# Shaping a minibinder around a phosphatase's loop tyrosine

A tyrosine sits in a surface loop of our target, offering a neighbour both a flat ring and a hydroxyl group. The target is a tyrosine-specific protein phosphatase domain-containing protein from Chloroflexota, and its partner is a 63-residue minibinder with three helices. All structures and outcomes here are model predictions, not experimental results.

Target sequence: MKPLPIVESYWVEEGQLLAGEYPAGYDAETSRRRLEAFLEAGIRTFINLTQPHELPAYEGILKDLAQVYDVELLHRRFAIRDHSVPSSQTMTEILDAIDESIQNGSPAYVHCWGGVGRTGMVVGCYLVRKGFEPEEALRRVADLYQTRVKIQAYFLPTSPETPEQFDFVRNWWEDAPSGRRPRYCEG

Starting binder: MKSIDELVEEFLDKIPVLPPEKKERVKEVARKREAEVMAASEGDRLRELIFIANWIYEGYDPV

Modelled complex:
């Protein structure tokens, strides 16, 4: 099993969907090294939940890395205000983008700033789409968030972060191929 | 208003997993980034410090 690219990350689906902290930082050289670690882990699509200017942009570094390593890299932004929730339409678009990426052989990394609030909410909704009951999805997110020693956990013990974000996952519902939520999740 | 040094000390006191040498590096990086850390809202300031600490803990420190 390959090591995680950064400590504040976790596989939602091994080799297909990773979630966590903002992958780059303020120092360009070190940001490049961190992004290379994501490529080594197989990530090819970055789903960015931050608003513009929240943190230094890393798209330029990805463009350079794509050229150097002769790979296709995608960056897609679905901005969600920090500590808040998106519209139902935006969440659907995020989940569709993740599914499309995986289906196209492009393992995805979904992130916000800390990988806690907005990211945990998206992962929760993703799991509901895949057949988890909402409370099962939330328990799974909590377990994934706490599987490693995390500095964030001393300050931010739960994922997602706000009551509104938890409730968004609890109320997430889509018209699935079976027409409703999977029956085994109806408890 | 607390200084950068006071804020970083209070932050590091809550993180037993970080060894002393890495705590010192967090202080050094936070001082270099004082403008960003001090300009942030209180909530964003905590995230700035967590981000720095994660980077140092992971060994992505620009040494």
């Amino acid at each position: 099993m390959k090591p995680l690219p950064i400590v504040e990350s976790y596989w939602v689906e091994e080799g297909q969907l990773l979630a966590g902290e903002y992958p780059a930082g303020y120092d360009a050289e070190t940001s490049r090294r961190r992004l290379e670690a994501f490529l080594e882990a197989g990530i090819r699509t970055f789903i960015n939940l931050t608003q513009p200017h929240e943190l230094p942009a890393y798209e330029g570094i990805l463009k350079d890395l794509a050229q150097v390593y002769d790979v296709e890299l995608l960056h897609r932004r679905f901005a969600i205000r920090d500590h808040s929730v998106p519209s139902s339409q935006t969440m659907t678009e995020i989940l569709d983008a993740i599914d499309e990426s995986i289906q196209n052989g492009s393992p995805a990394y979904v992130h916000c700033w800390g990988g806690v609030g907005r990211t945990g909410m998206v992962v929760g909704c993703y799991l509901v789409r895949k057949g988890f009951e909402p409370e099962e999805a939330l328990r799974r997110v909590a377990d994934l968030y706490q599987t490693r020693v995390k500095i964030q956990a001393y300050f931010l013990p739960t994922s997602p972060e706000t009551p509104e974000q938890f409730d968004f996952v609890r109320n997430w519902w889509e018209d699935a191929p079976s027409g409703r939520r999977p029956r085994y999740c109806e408890g | 208003m607390k200084s950068i040094d006071e804020l970083v000390e209070e932050f590091l006191d809550k993180i037993p997993v970080l060894p002393p040498e890495k705590k010192e590096r967090v202080k050094e990086v936070a001082r270099k980034r004082e403008a960003e850390v001090m300009a942030a809202s209180e909530g964003d300031r905590l995230r700035e410090l967590i981000f720095i600490a994660n980077w140092i803990y992971e060994g992505y420190d620009p040494v």

That tyrosine is the target's Tyr26. Each mutant is compared with the current lead, initially the starting binder.

## R33Y and Y60F

R33Y with Y60F is expected to strengthen the complex. In helix 2, the binder's new Tyr33 meets target Tyr26, as the arginine did. In the tail, Phe60 gives up a hydrogen bond to target Pro5's backbone but stays against target Arg33 and Arg34. Either substitution could be responsible, and both carry forward.

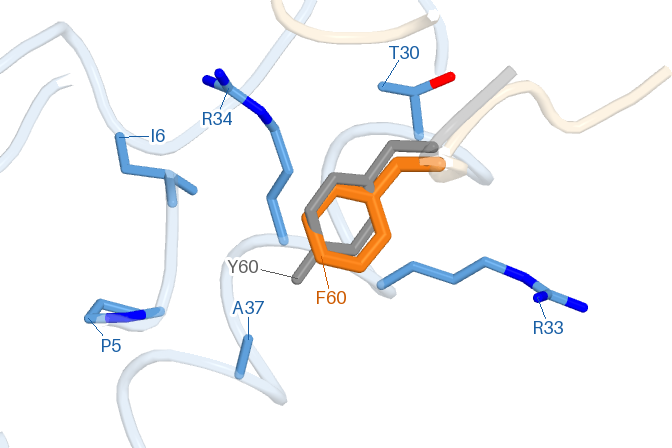
Y60F near target Pro5, Thr30, Arg33 and Arg34, with the old side chain gray, the new one orange and target residues blue. The close-ups each come from a single predicted structure, whose polar contacts are dashed; the text counts only contacts that most of the models share.

## K14R and G43Y

With K14R and G43Y introduced, predicted affinity falls. In helix 1, Arg14 still touches target Phe155 and adds a hydrogen bond to Tyr154's backbone. In helix 3, Tyr43 reaches target His83 and Glu161, where glycine had no lasting contact. These added contacts don't explain the decline, and the lead stays.

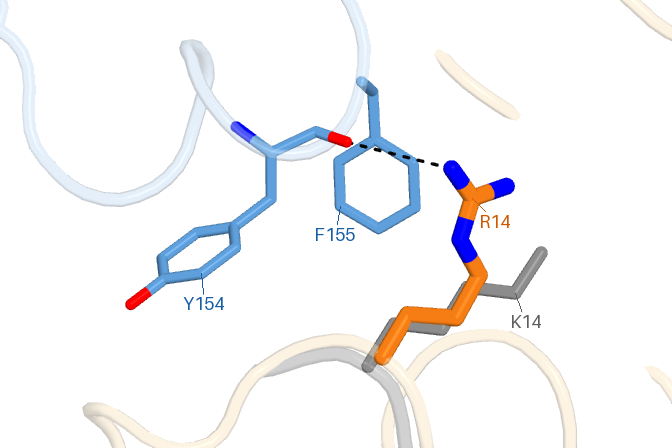
K14R beside target Tyr154 and Phe155.

## K14R, G43Y and E48H

One would expect the K14R, G43Y and E48H mutant to bind about as tightly as the current lead, which stays. Like the glutamate, His48 in helix 3 hydrogen-bonds to target Tyr26 and rests against Trp113. Only E48H separates this mutant from the previous one, so it seems to offset that pair's cost, perhaps by removing a charge between aromatic rings.

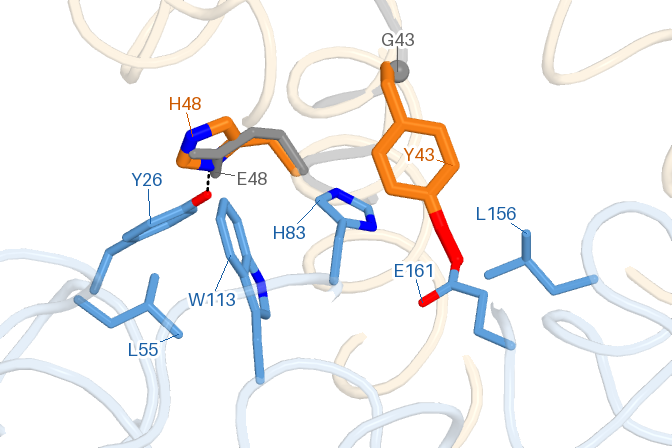
E48H and G43Y with target Tyr26, His83, Trp113 and Glu161.

## I15F and L46W

I15F with L46W yields a binder predicted to grip far less firmly. In the current lead, loop residue Ile15 and helix 3's Leu46 both lean on target Phe155. Larger rings may crowd this patch, but the mutant cannot be placed reliably, so its contacts are unknown. Neither substitution is kept.

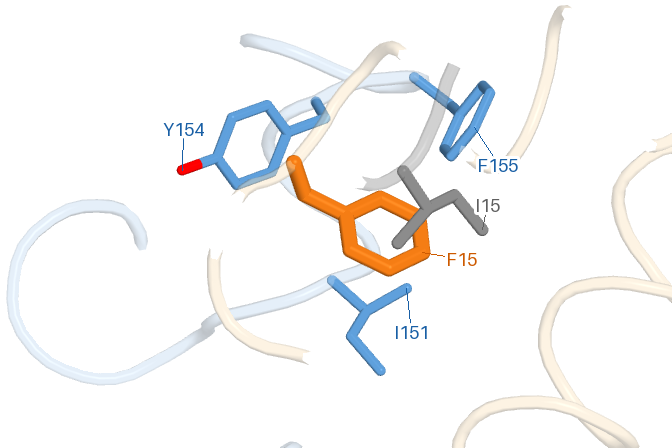
I15F near target Ile151, Tyr154 and Phe155.

## Y33H, R47N and F60Y

Together, Y33H, R47N and F60Y are likely very detrimental to binding. His33 still meets target Tyr26, and Tyr60 stays on target Arg33 and Arg34 while losing a backbone hydrogen bond to Thr30. In helix 3, neutral Asn47 forfeits arginine's salt bridges to target Asp82 and Glu161. That is the most plausible cause, though it isn't isolated. The lead stands.

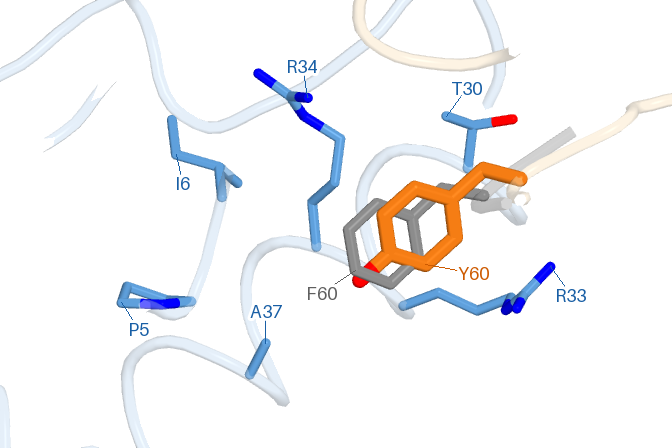
F60Y beside target Thr30, Arg33 and Arg34.

## F51M and F60W

F51M with F60W is expected to weaken the complex greatly. Helix 3's Phe51 lies across target Glu21, Tyr22 and Gly25, whereas methionine only grazes that area. Trp60 shifts toward target Ala37, leaving Arg33 and Thr30. Phenylalanine's shape may matter at either position, and the lead keeps both.

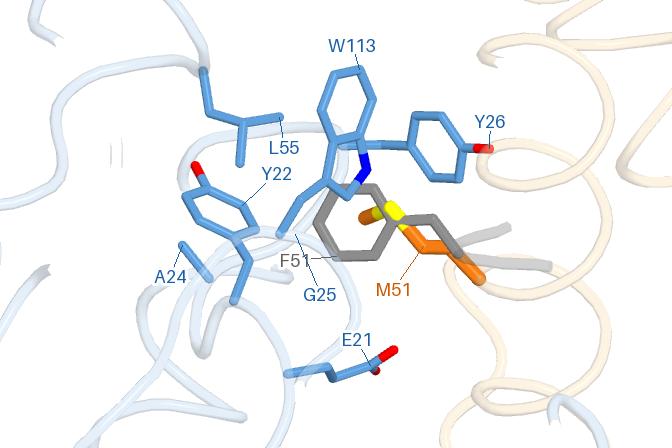
F51M among target Glu21, Tyr22, Gly25 and Tyr26.

## V17G, Y33F and R47L

With V17G, Y33F and R47L in place, computed affinity drops sharply, and the mutant is set aside. In the lead, loop residue Val17 only brushes the target, while Tyr33 contacts target Tyr26. No dependable arrangement emerges for the mutant, but leucine cannot reproduce Arg47's salt bridges, which again suggests the charge matters.

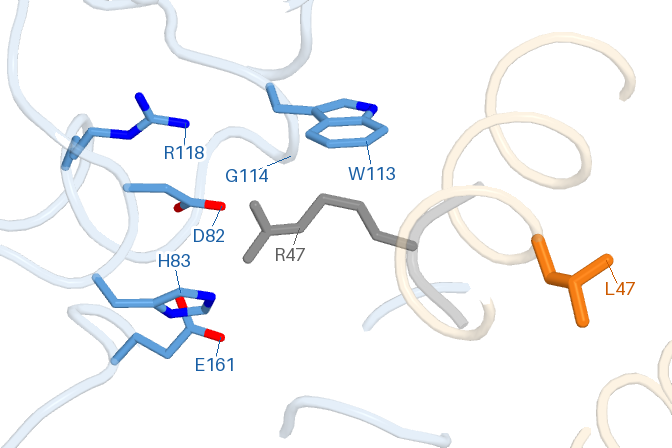
R47L laid onto the earlier design's pose, near target Asp82, Trp113 and Glu161.

## E48H and W55M

One would expect the E48H and W55M mutant to bind more tightly. His48 preserves the contacts with target Tyr26 and Trp113. Further along helix 3, Met55 retains tryptophan's contacts with target Tyr26 and Arg34, but not Gly25 or Thr30. The binder's Phe51 and Ile52 now reach Tyr26 too, possibly because the slimmer methionine makes room. This pair becomes part of the current lead.

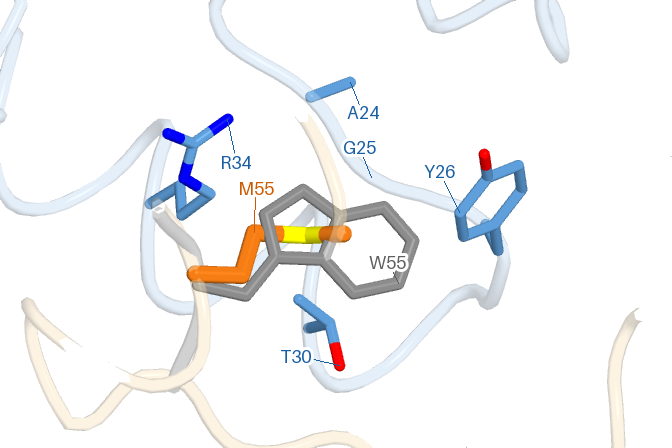
W55M beside target Gly25, Tyr26, Thr30 and Arg34.

## Y33R, A53Y and E58P

Y33R, A53Y and E58P yield a binder with a far looser predicted grip. Binder positions 33 and 53 keep their target partners, Tyr26 and Ile151. Pro58, however, loses glutamate's salt bridge to target Arg34 and its hydrogen bond to Val7's backbone. Lacking a backbone NH, proline may also distort the end of helix 3. None is kept.

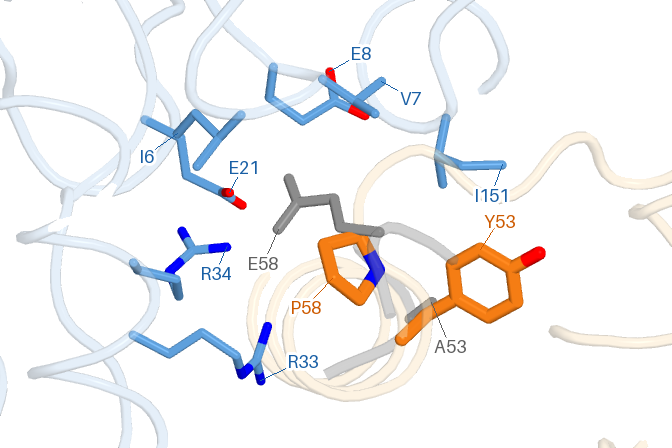
E58P and A53Y with target Val7, Arg34 and Ile151.

## A35G, N54S and P62R

The combination of A35G, N54S and P62R is likely beneficial for binding. Position 35, in helix 2, has no steady target contact before or after. Ser54 in helix 3 maintains asparagine's hydrogen bond to target Glu21 with less bulk. Where proline only skimmed the surface, Arg62 forms a salt bridge with target Asp27 and a backbone hydrogen bond to Thr30. The binder's Val63 also pairs backbones with target Tyr26. A better anchored tail may explain the gain, and all three substitutions carry forward.

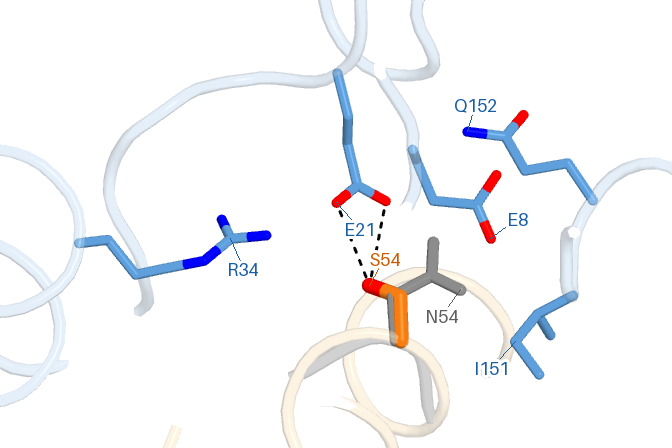
N54S near target Glu8 and Glu21.

## F51V and F60D

F51V with F60D is expected to weaken the complex severely. Val51 still reaches target Glu21 and Tyr26 but loses Tyr22, Gly25 and Leu55. Aspartate might seem a natural partner for target Arg33 and Arg34, yet Asp60 makes no lasting contact where the ring lay against both. Lost packing probably matters, and the lead is unchanged.

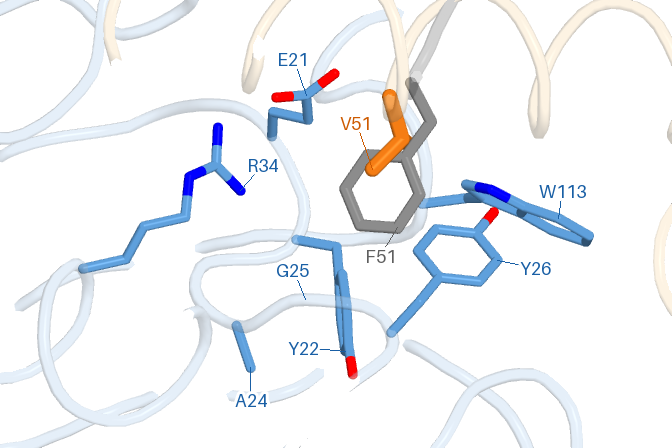
F51V among target Glu21, Tyr22, Gly25 and Tyr26.

## P16F and I50V

With P16F and I50V introduced, modelled affinity falls steeply. Loop residue Pro16 rested on target Tyr154, whereas Phe16 merely grazes Ile151. In helix 3, the shorter Val50 trades target Phe155 for Leu156. The binder's Ile15 also leaves its hydrophobic partners, suggesting the whole loop is displaced. Both substitutions are dropped.

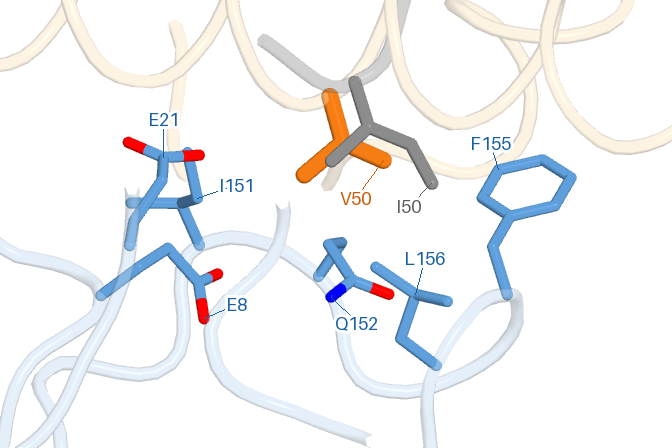
I50V near target Gln152, Phe155 and Leu156.

## I15Y and Y57P

One would expect the I15Y and Y57P mutant to bind far more weakly. Tyr15 retains isoleucine's target partners, Ile151, Tyr154 and Phe155. Pro57 loses the ring's contacts with target Val7 and Ile151 and may disrupt helix 3, making it the likelier cause. The lead stays.

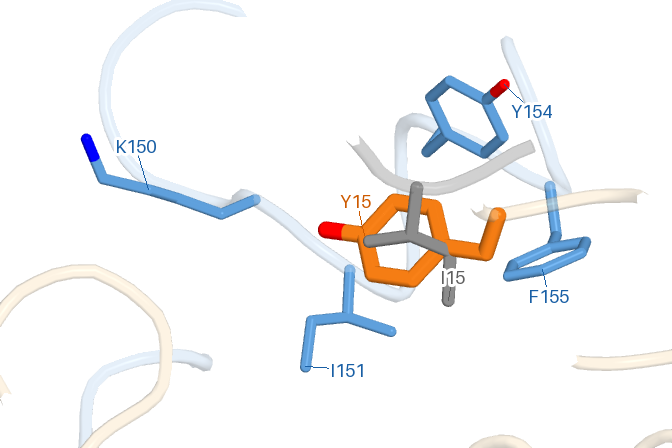
I15Y beside target Ile151, Tyr154 and Phe155.

## K14R, F51H and M55E

K14R, F51H and M55E yield a binder predicted to hold less firmly. Each adds hydrogen bonding: Arg14 to target Tyr154's backbone, His51 to target Glu21 and Ala24's backbone, and Glu55 to target Tyr26's backbone. But packing against target Gly25 and Leu55 disappears, as does binder Ser54's bond to Glu21. The new bonds may not repay the cost of stripping water from polar groups. The mutant is not kept.

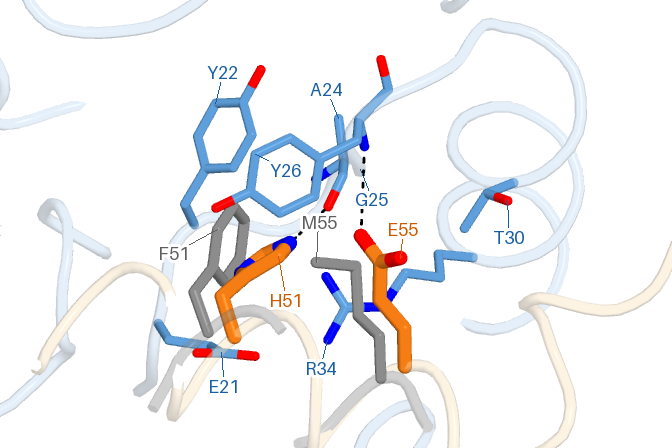
F51H and M55E with target Glu21, Ala24, Tyr26 and Arg34.

## I15V, H48G and R62Q

Together, I15V, H48G and R62Q are likely very harmful to binding. Val15 no longer reaches target Tyr154, Gly48 loses target Tyr26 and hardly meets Trp113, and Gln62 surrenders the salt bridge to target Asp27. With losses so widespread, no single substitution can be blamed, and none carries forward.

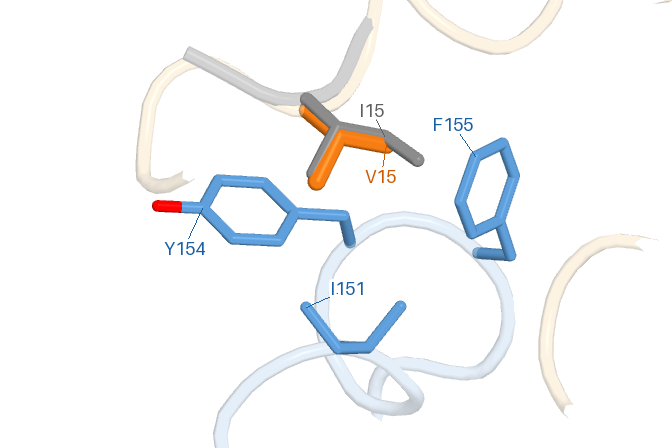
I15V near target Ile151, Tyr154 and Phe155.

## The resulting design

The best design combines R33Y, A35G, E48H, N54S, W55M, Y60F and P62R. It is predicted to bind far better than the start, with a confidently modelled interface.

Final binder: MKSIDELVEEFLDKIPVLPPEKKERVKEVARKYEGEVMAASEGDRLRHLIFIASMIYEGFDRV

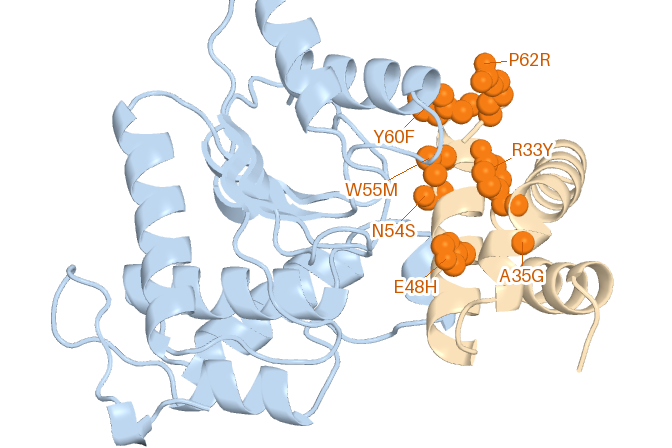
The final complex, with the target pale blue, the binder pale orange and side chains that differ from the start as orange spheres.

## What this target wants

The predictions favor surrounding target Tyr26 with aromatic and hydrophobic side chains, here the binder's Tyr33, Phe51, Ile52 and Met55, plus a hydrogen-bonding His48. The target's Ile151, Tyr154 and Phe155 form another patch, which suits the binder's nonpolar Ile15, Pro16, Leu46 and Ile50, with Tyr57 alongside.

They also favor matched charges: binder Arg47 with target Asp82 and Glu161, binder Glu58 with target Arg34, and binder Arg62 with target Asp27. A small polar residue at binder position 54 suits target Glu21, and a phenylalanine at 60 suits target Arg33 and Arg34.

Because substitutions came in groups, individual lessons are inferences. Still, the models argue against removing the binder's salt bridges, replacing Phe51, putting proline in helix 3, or forcing larger rings against target Phe155. An extra hydrogen bond is not enough to predict a gain, especially when it costs existing packing.